# Side-chain replacements in a nanobody against an Mrr-like domain

The starting design was a 125-residue nanobody, modelled with all three CDRs against a largely helical face of a bacterial restriction system protein containing an Mrr-like N-terminal domain.

Target: MTIPDYQTLMLPVLAIAAEGETRVPLVADKIANMVGLTEEEREQMLPSGKQRLLHNRIHWAKFYMTKAGLIKSPKRGLFIATDAGRTLLAKQPTSIDVELLKSYPTFVEFYGAASSGALSIETP

Starting nanobody: EVQLVESGGGVVQPGGSLRLSCAASGFILGVSLMYWYRQAAGIERELIASIFPGGLTRYVDSVKGRFTISRDNSENTMYLQMNSLRAEDTGLYYCAKDTASVTYRSILRGEGLYWGQGTLVTVSS

Computed backbone of the complex, before any changes:
Amino acid sequence: MTIPDYQTLMLPVLAIAAEGETRVPLVADKIANMVGLTEEEREQMLPSGKQRLLHNRIHWAKFYMTKAGLIKSPKRGLFIATDAGRTLLAKQPTSIDVELLKSYPTFVEFYGAASSGALSIETP
Amino acid sequence: EVQLVESGGGVVQPGGSLRLSCAASGFILGVSLMYWYRQAAGIERELIASIFPGGLTRYVDSVKGRFTISRDNSENTMYLQMNSLRAEDTGLYYCAKDTASVTYRSILRGEGLYWGQGTLVTVSS
Repeated sequence: MTIPDYQTLMLPVLAIAAEGETRVPLVADKIANMVGLTEEEREQMLPSGKQRLLHNRIHWAKFYMTKAGLIKSPKRGLFIATDAGRTLLAKQPTSIDVELLKSYPTFVEFYGAASSGALSIETP
Repeated sequence: EVQLVESGGGVVQPGGSLRLSCAASGFILGVSLMYWYRQAAGIERELIASIFPGGLTRYVDSVKGRFTISRDNSENTMYLQMNSLRAEDTGLYYCAKDTASVTYRSILRGEGLYWGQGTLVTVSS
């Protein structure tokens, strides 16, 4: 599969959101071109047929980073990097993954609850 | 305010090399999507290379293997190393900065980006 997993997508999603308010379809367009996806790969759907795989993975990357306080949604369908997200980018990380997100207390609180089954969270 | 200043253009023989610089101010280059374009006389600007946060790069086929985009984040400067230059590489070279509202189609057309003034590269026998 040439579509990146949601952890691989965290850094590019945050970088795009650091430029200003954005939305998942715009981010998906930029990422698809960045990694060189074919039209077939861009249109690949989840087994349910309800959502494109790339869009789904971007939503999960956004969701996890929101729980870490790196992204916020000022309005429905829009998101932007927070000051914390910009601070992380200024350190110029080579990647963002769940282990890095565990350095954020709000993410640890969310992730601990999700891991114990206290929250009903589907992960990709 | 966003400012981009290109330098390093000049006259070079076919097969020669040049390194272009793009000095940025008003934003952090290392966390931005950045591009190099070129424009030959009578032709629209052509996207030739891209660099993304984390160091991922992409090139058009006509320059792949000959040109290398890079950056020095401590100097807030992007570079284009151009090797094995050919007559068809002659043109005005621009660096450009992405924005949140710019789509891929806009990037291909060179629309809605921040631009420098350009630096001239002449490859002559």

All structures and binding effects were computed rather than measured. Numbering runs sequentially along each chain, without an antibody scheme.

CDR1 and CDR2 covered hydrophobic target residues, including Ala15, Ile16, Met34 and Leu89. CDR3 formed salt bridges from Lys97 to target Glu19 and from Asp98 to target Lys30, and its backbone hydrogen-bonded to target Asp29 and Lys30. Each trial modified the best nanobody so far, called the parent.

## Trial 1: V31I

Val31 in CDR1 rested against target Leu89. With isoleucine there, predicted binding was essentially unchanged from the parent, so valine stayed. Ile31 met the same leucine, and its extra carbon apparently added little.

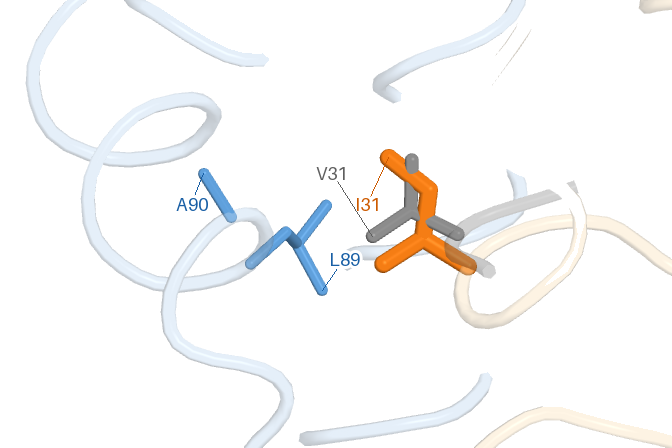
V31I beside target Leu89 and Ala90, with the old side chain gray, the new one orange and target residues blue. Dashes in these pictures mark polar contacts in a single prediction; only those that persist from model to model count as bonds in the text.

## Trial 2: F52H

Phe52 in CDR2 lay against target Met34. With F52H in place, predicted binding fell. The variant could not be placed reliably, but a smaller, more polar ring is plausibly a poorer partner for methionine.

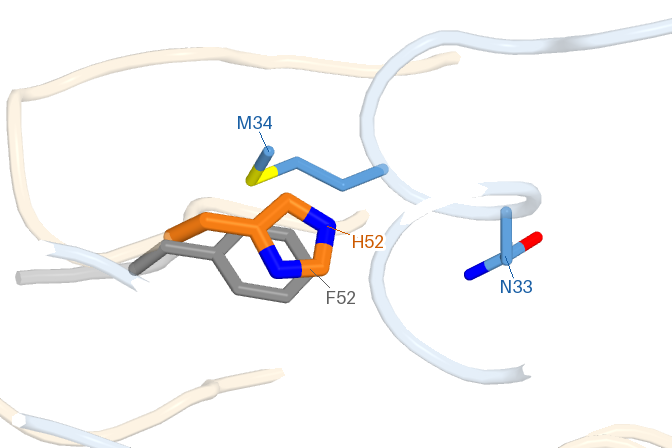
F52H near target Asn33 and Met34.

## Trial 3: R58I

Arg58 in CDR2 hydrogen-bonded to the backbone of target Asn33. Swapping in isoleucine gave a weaker predicted binder. Its pose was uncertain, though isoleucine has neither the reach nor the side-chain donors for that bond.

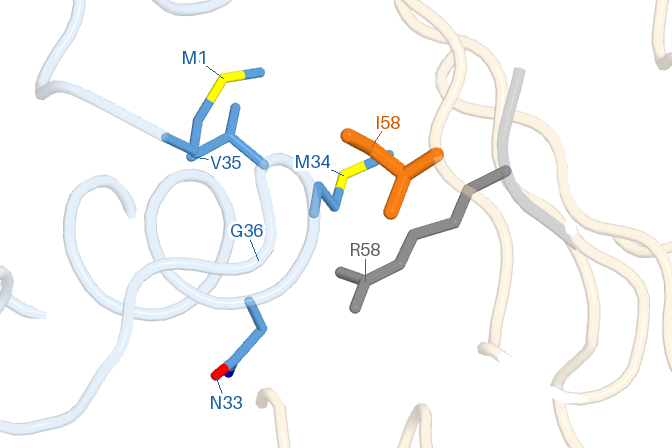
R58I with target Met1 and Asn33 through Gly36.

## Trial 4: Y104F

Tyr104 in CDR3 leaned on target Asn33 and made a backbone hydrogen bond to target Asp29. The prediction for Y104F was no real change in affinity, and the parent stood. Phe104 kept both interactions and also packed against Asp29, while binder Val31 picked up target Gln92. The hydroxyl seemed dispensable.

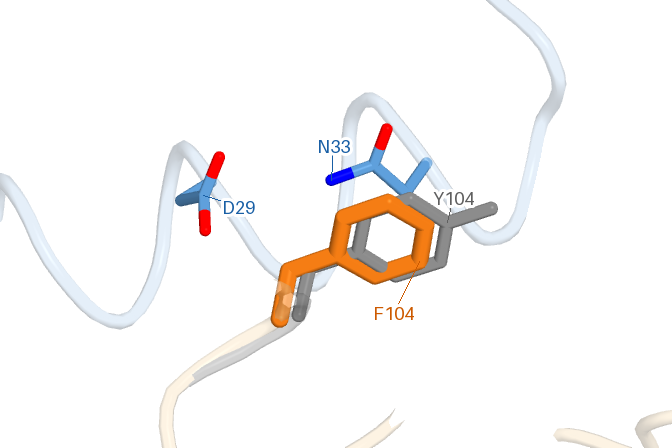
Y104F beside target Asp29 and Asn33.

## Trial 5: K97R

Lys97 in CDR3 paired with target Glu19. For the K97R variant, binding was predicted to deteriorate. No dependable pose emerged, but since arginine keeps the charge, the site may be sensitive to side-chain length or shape.

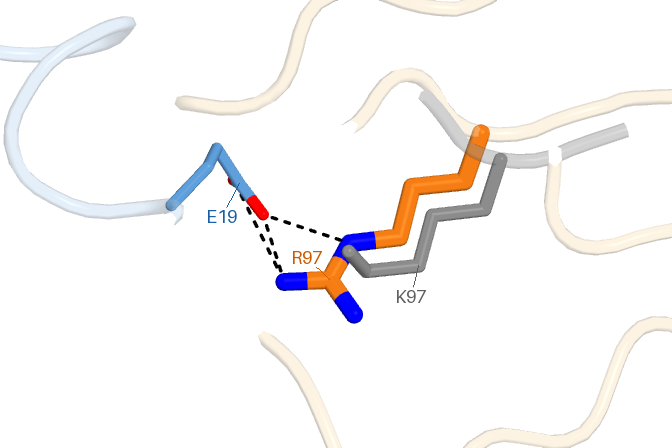
K97R opposite target Glu19.

## Trial 6: G54S, R58S and T103S

In CDR2, Gly54 grazed target Leu11 and Pro93, and Arg58 bonded to the backbone of target Asn33. In CDR3, Thr103 rested on target Leu26. Given three serines, modelled binding dropped. The geometry was unresolved and no single replacement can be blamed, although losing Arg58 had already proved unfavorable.

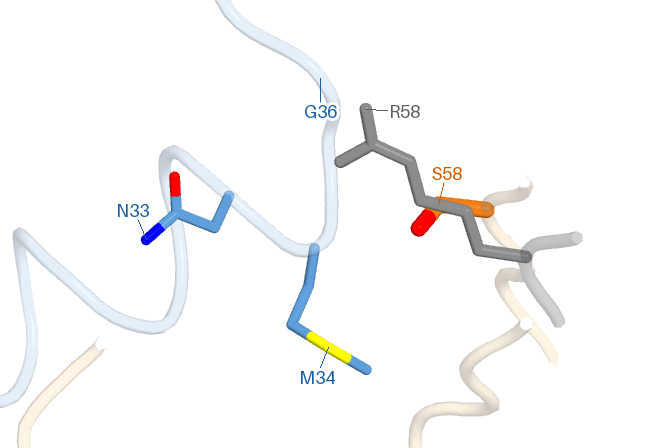
R58S near target Asn33, Met34 and Gly36.

## Trial 7: Y104G

This replacement removed the CDR3 ring lying on target Asn33. Predicted binding improved relative to the parent, and Y104G was carried forward. Gly104 made backbone hydrogen bonds to both target Asp29 and Asn33, while binder Ala100 lost contact with target Gly20. Glycine may let the main chain settle against the helix more easily than either aromatic residue.

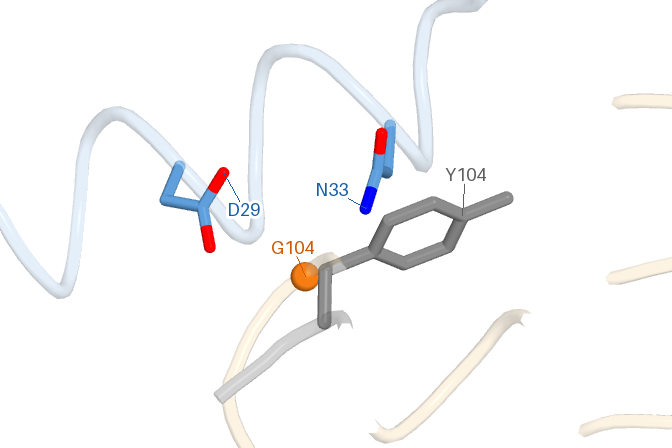
Y104G with target Asp29 and Asn33.

## Trial 8: S32G, G54T and T99I

In this parent, CDR1 Ser32 only brushed target Glu19, Gly54 skimmed target Leu11 and Thr94, and CDR3 Thr99 made a backbone hydrogen bond to target Lys30. With all three replacements in place, predicted binding fell sharply. There was no trustworthy pose to interpret. Crowding at binder position 54 is one possibility, but the effects could not be separated.

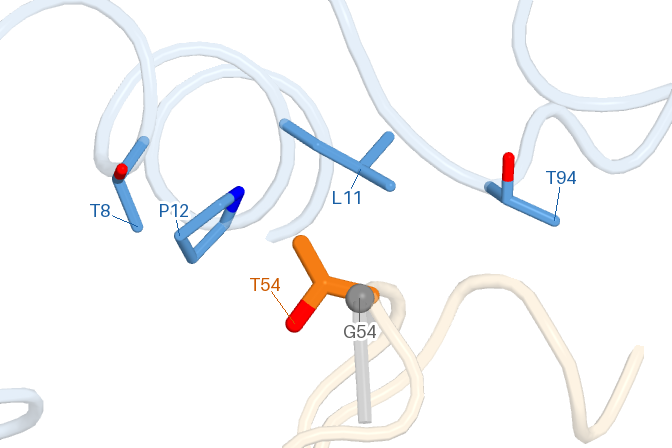
G54T among target Thr8, Leu11, Pro12 and Thr94.

## Trial 9: K97H

Binder Lys97 still formed its salt bridge with target Glu19. Putting histidine there produced a far weaker predicted binder, with no settled placement. Histidine is shorter and mostly neutral, so this result and the arginine one suggest that both lysine's charge and its shape mattered.

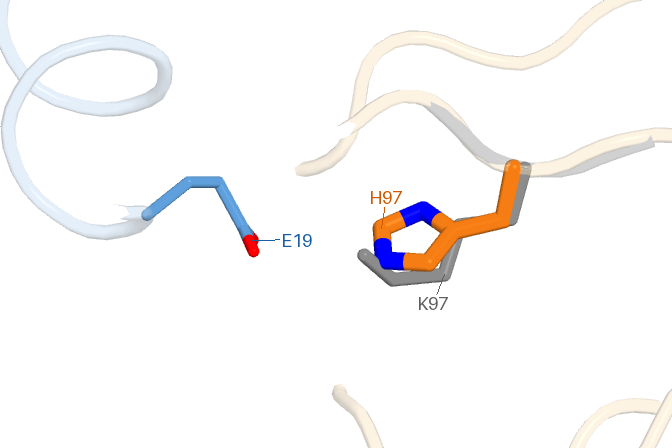
K97H opposite target Glu19.

## Trial 10: G30S

Gly30 in CDR1 hardly reached target Gln92. The predicted outcome of G30S was a gain of affinity, and the variant became the parent. Ser30 hydrogen-bonded to that loop glutamine, which likely explains the gain: a small polar group turned a near miss into an interaction.

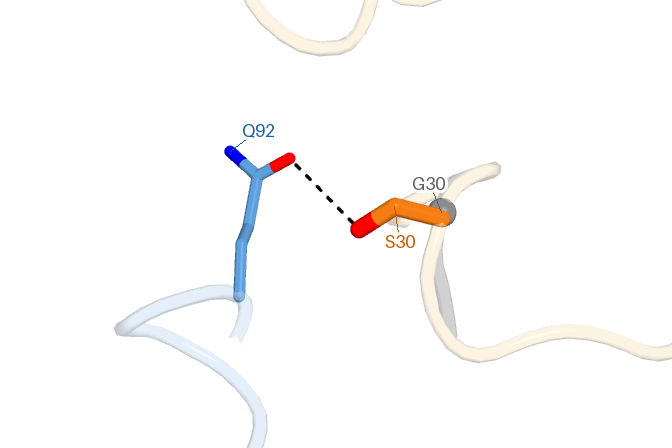
G30S beside target Gln92.

## Trial 11: V31Y, A100H and R105T

Binder Val31 sat against target Leu89. In CDR3, Ala100 touched target Glu19, and Arg105 lightly brushed target Asp29 and Asn33. For the triple variant, binding was expected to deteriorate greatly. It could not be positioned with confidence. Either new ring might have crowded the interface, but no replacement was tested alone.

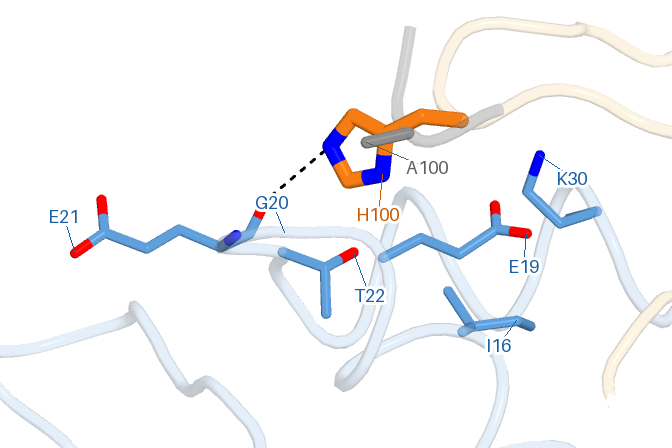
A100H near target Ile16, Glu19, Gly20 and Lys30.

## Trial 12: L33Y

Leu33 in CDR1 nestled among target Ile16, Lys30 and Met34. Given tyrosine there, computed binding rose, and L33Y was kept. Tyr33 packed against target Pro12 and Ile16 and hydrogen-bonded to the Pro12 backbone. Binder Leu56 and Thr103 also gained contacts with target Met34 and Leu26, respectively. Tyrosine probably suited this patch by offering both a nonpolar ring and a hydroxyl able to reach a carbonyl.

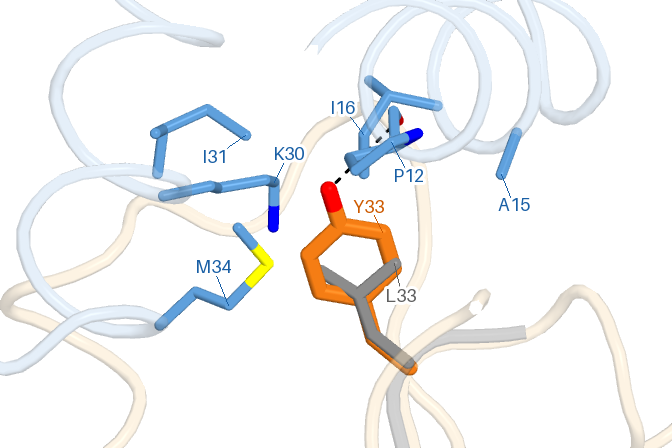
L33Y among target Pro12, Ile16, Lys30 and Met34.

## Trial 13: G104Y

Binder Gly104 held target Asp29 through a backbone hydrogen bond. On restoring tyrosine, predicted binding weakened relative to the parent. Tyr104 kept that bond and lay on target Asn33 again, but binder Arg58 lost its packing against target Val35. The ring may have shifted the fit enough to cost more than it contributed.

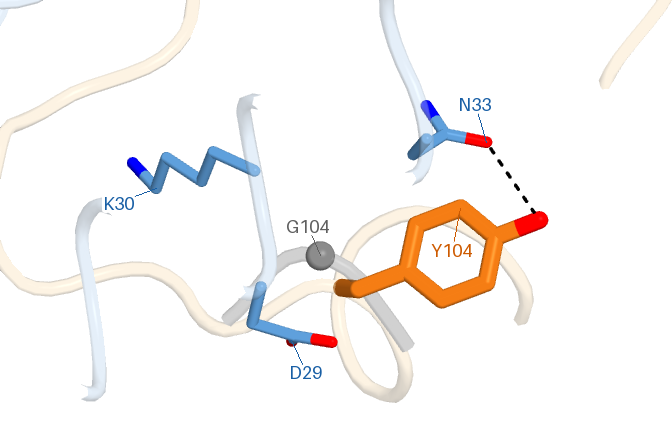
G104Y beside target Asp29, Lys30 and Asn33.

## Trial 14: A100G

Binder Ala100 lay against target Glu19 and Gly20. With A100G in place, predicted binding stayed about level, and the parent was retained. Gly100 made only glancing contacts with target Ile16, Glu19, Leu26 and Lys30, and binder Thr99 lost its backbone bond to Lys30. These losses do not explain the level outcome.

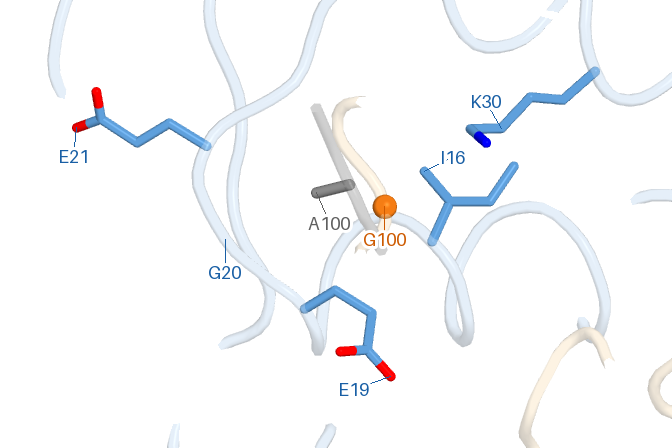
A100G near target Ile16, Glu19, Gly20 and Lys30.

## Trial 15: G54D

Gly54 in CDR2 sat just within reach of target Leu11 and Thr94. Swapping in aspartate left a much weaker predicted binder. Asp54 only grazed target Leu11, Pro12, Met34 and Thr94, while binder Arg58 lost its packing on target Met34 and Val35. An unpaired charge in this mostly nonpolar spot was probably costly. Bulk may also matter, since the combinations containing serine or threonine here lost ground too.

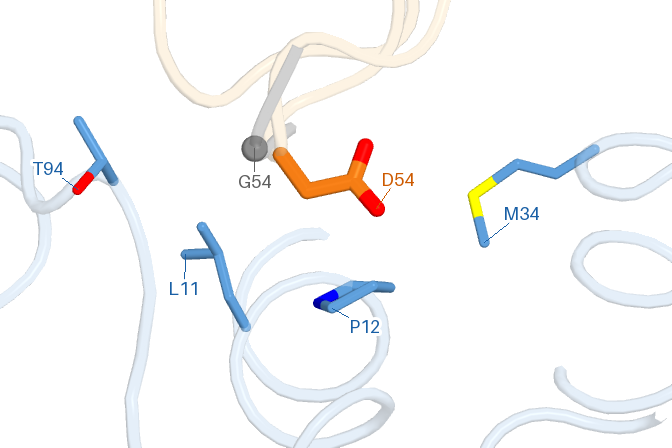
G54D among target Leu11, Pro12, Met34 and Thr94.

## Trial 16: S101R, V102A and S106L

Within CDR3, Ser101 skimmed target Leu26, Val102 made a backbone hydrogen bond to target Lys30, and Ser106 had no consistent target contact. Given these replacements, predicted binding dropped. Ala102 preserved the bond, and neither Arg101 nor Leu106 engaged the target steadily, so the contacts offer no clear cause.

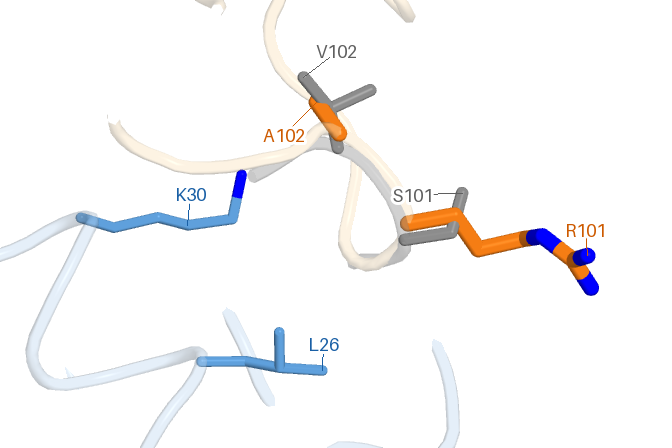
V102A and S101R with target Leu26 and Lys30.

## Trial 17: A100G, V102A and I107L

In the same loop, Ala100 touched target Glu19 and Gly20, Val102 had its backbone bond to target Lys30, and Ile107 lacked a steady target partner. Predicted binding improved over the parent, and all three replacements were kept.

Ala102 retained the bond, Gly100 made only light contacts, and Leu107 remained unengaged. Binder Tyr33 traded packing on target Pro12 for Lys30, while binder Thr99 and Thr103 lost their contacts with target Lys30 and Leu26. None of this clearly accounts for the gain. A100G had been neutral alone, and the credit belongs to the combination, perhaps through a change in loop conformation.

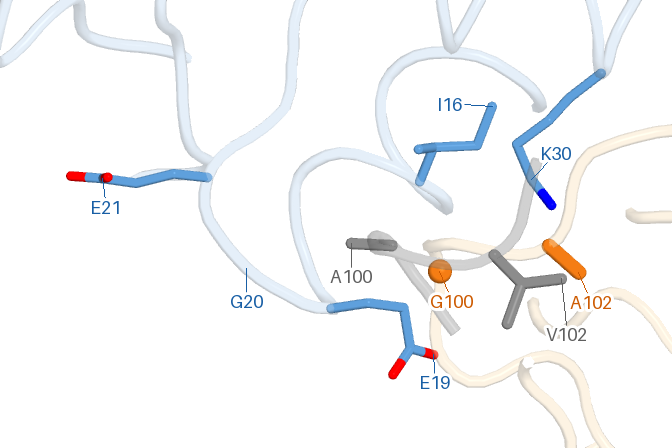
A100G and V102A near target Ile16, Glu19, Gly20 and Lys30.

## The best design and what the target favors

The trial 17 variant ranked highest, with predicted binding far better than the start. It carried G30S, L33Y, A100G, V102A, Y104G and I107L.

Final nanobody: EVQLVESGGGVVQPGGSLRLSCAASGFILSVSYMYWYRQAAGIERELIASIFPGGLTRYVDSVKGRFTISRDNSENTMYLQMNSLRAEDTGLYYCAKDTGSATGRSLLRGEGLYWGQGTLVTVSS

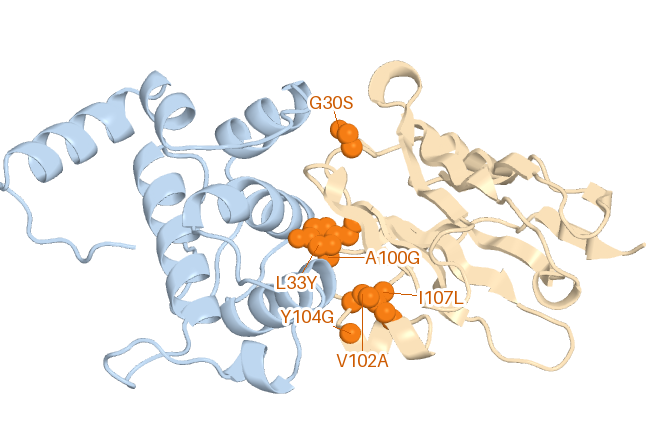
The final complex, with the target pale blue, the binder pale orange and side chains that differ from the start as orange spheres.

The predictions favor a binder that covers the target's nonpolar surface and adds well-placed hydrogen bonds. In CDR1, that means a small polar Ser30 for target Gln92, valine or isoleucine at 31 for target Leu89, and Tyr33 spanning target Ile16 and the Pro12 backbone. In CDR2, it means hydrophobic Phe52 and Leu56 on target Met34, Pro53 on target Leu11 and Ala15, glycine at 54, and a long Arg58 reaching the target backbone at Val35.

In CDR3, they favor lysine specifically at 97 for target Glu19. Asp98 paired with target Lys30, although it was never varied. Binder positions 102 and 104 bonded through the backbone, with alanine tolerated at the first and glycine preferred at the second.

The predictions argue against histidine at binder position 52, aspartate at 54, shortening Arg58, exchanging Lys97 even for arginine, and returning an aromatic ring to 104.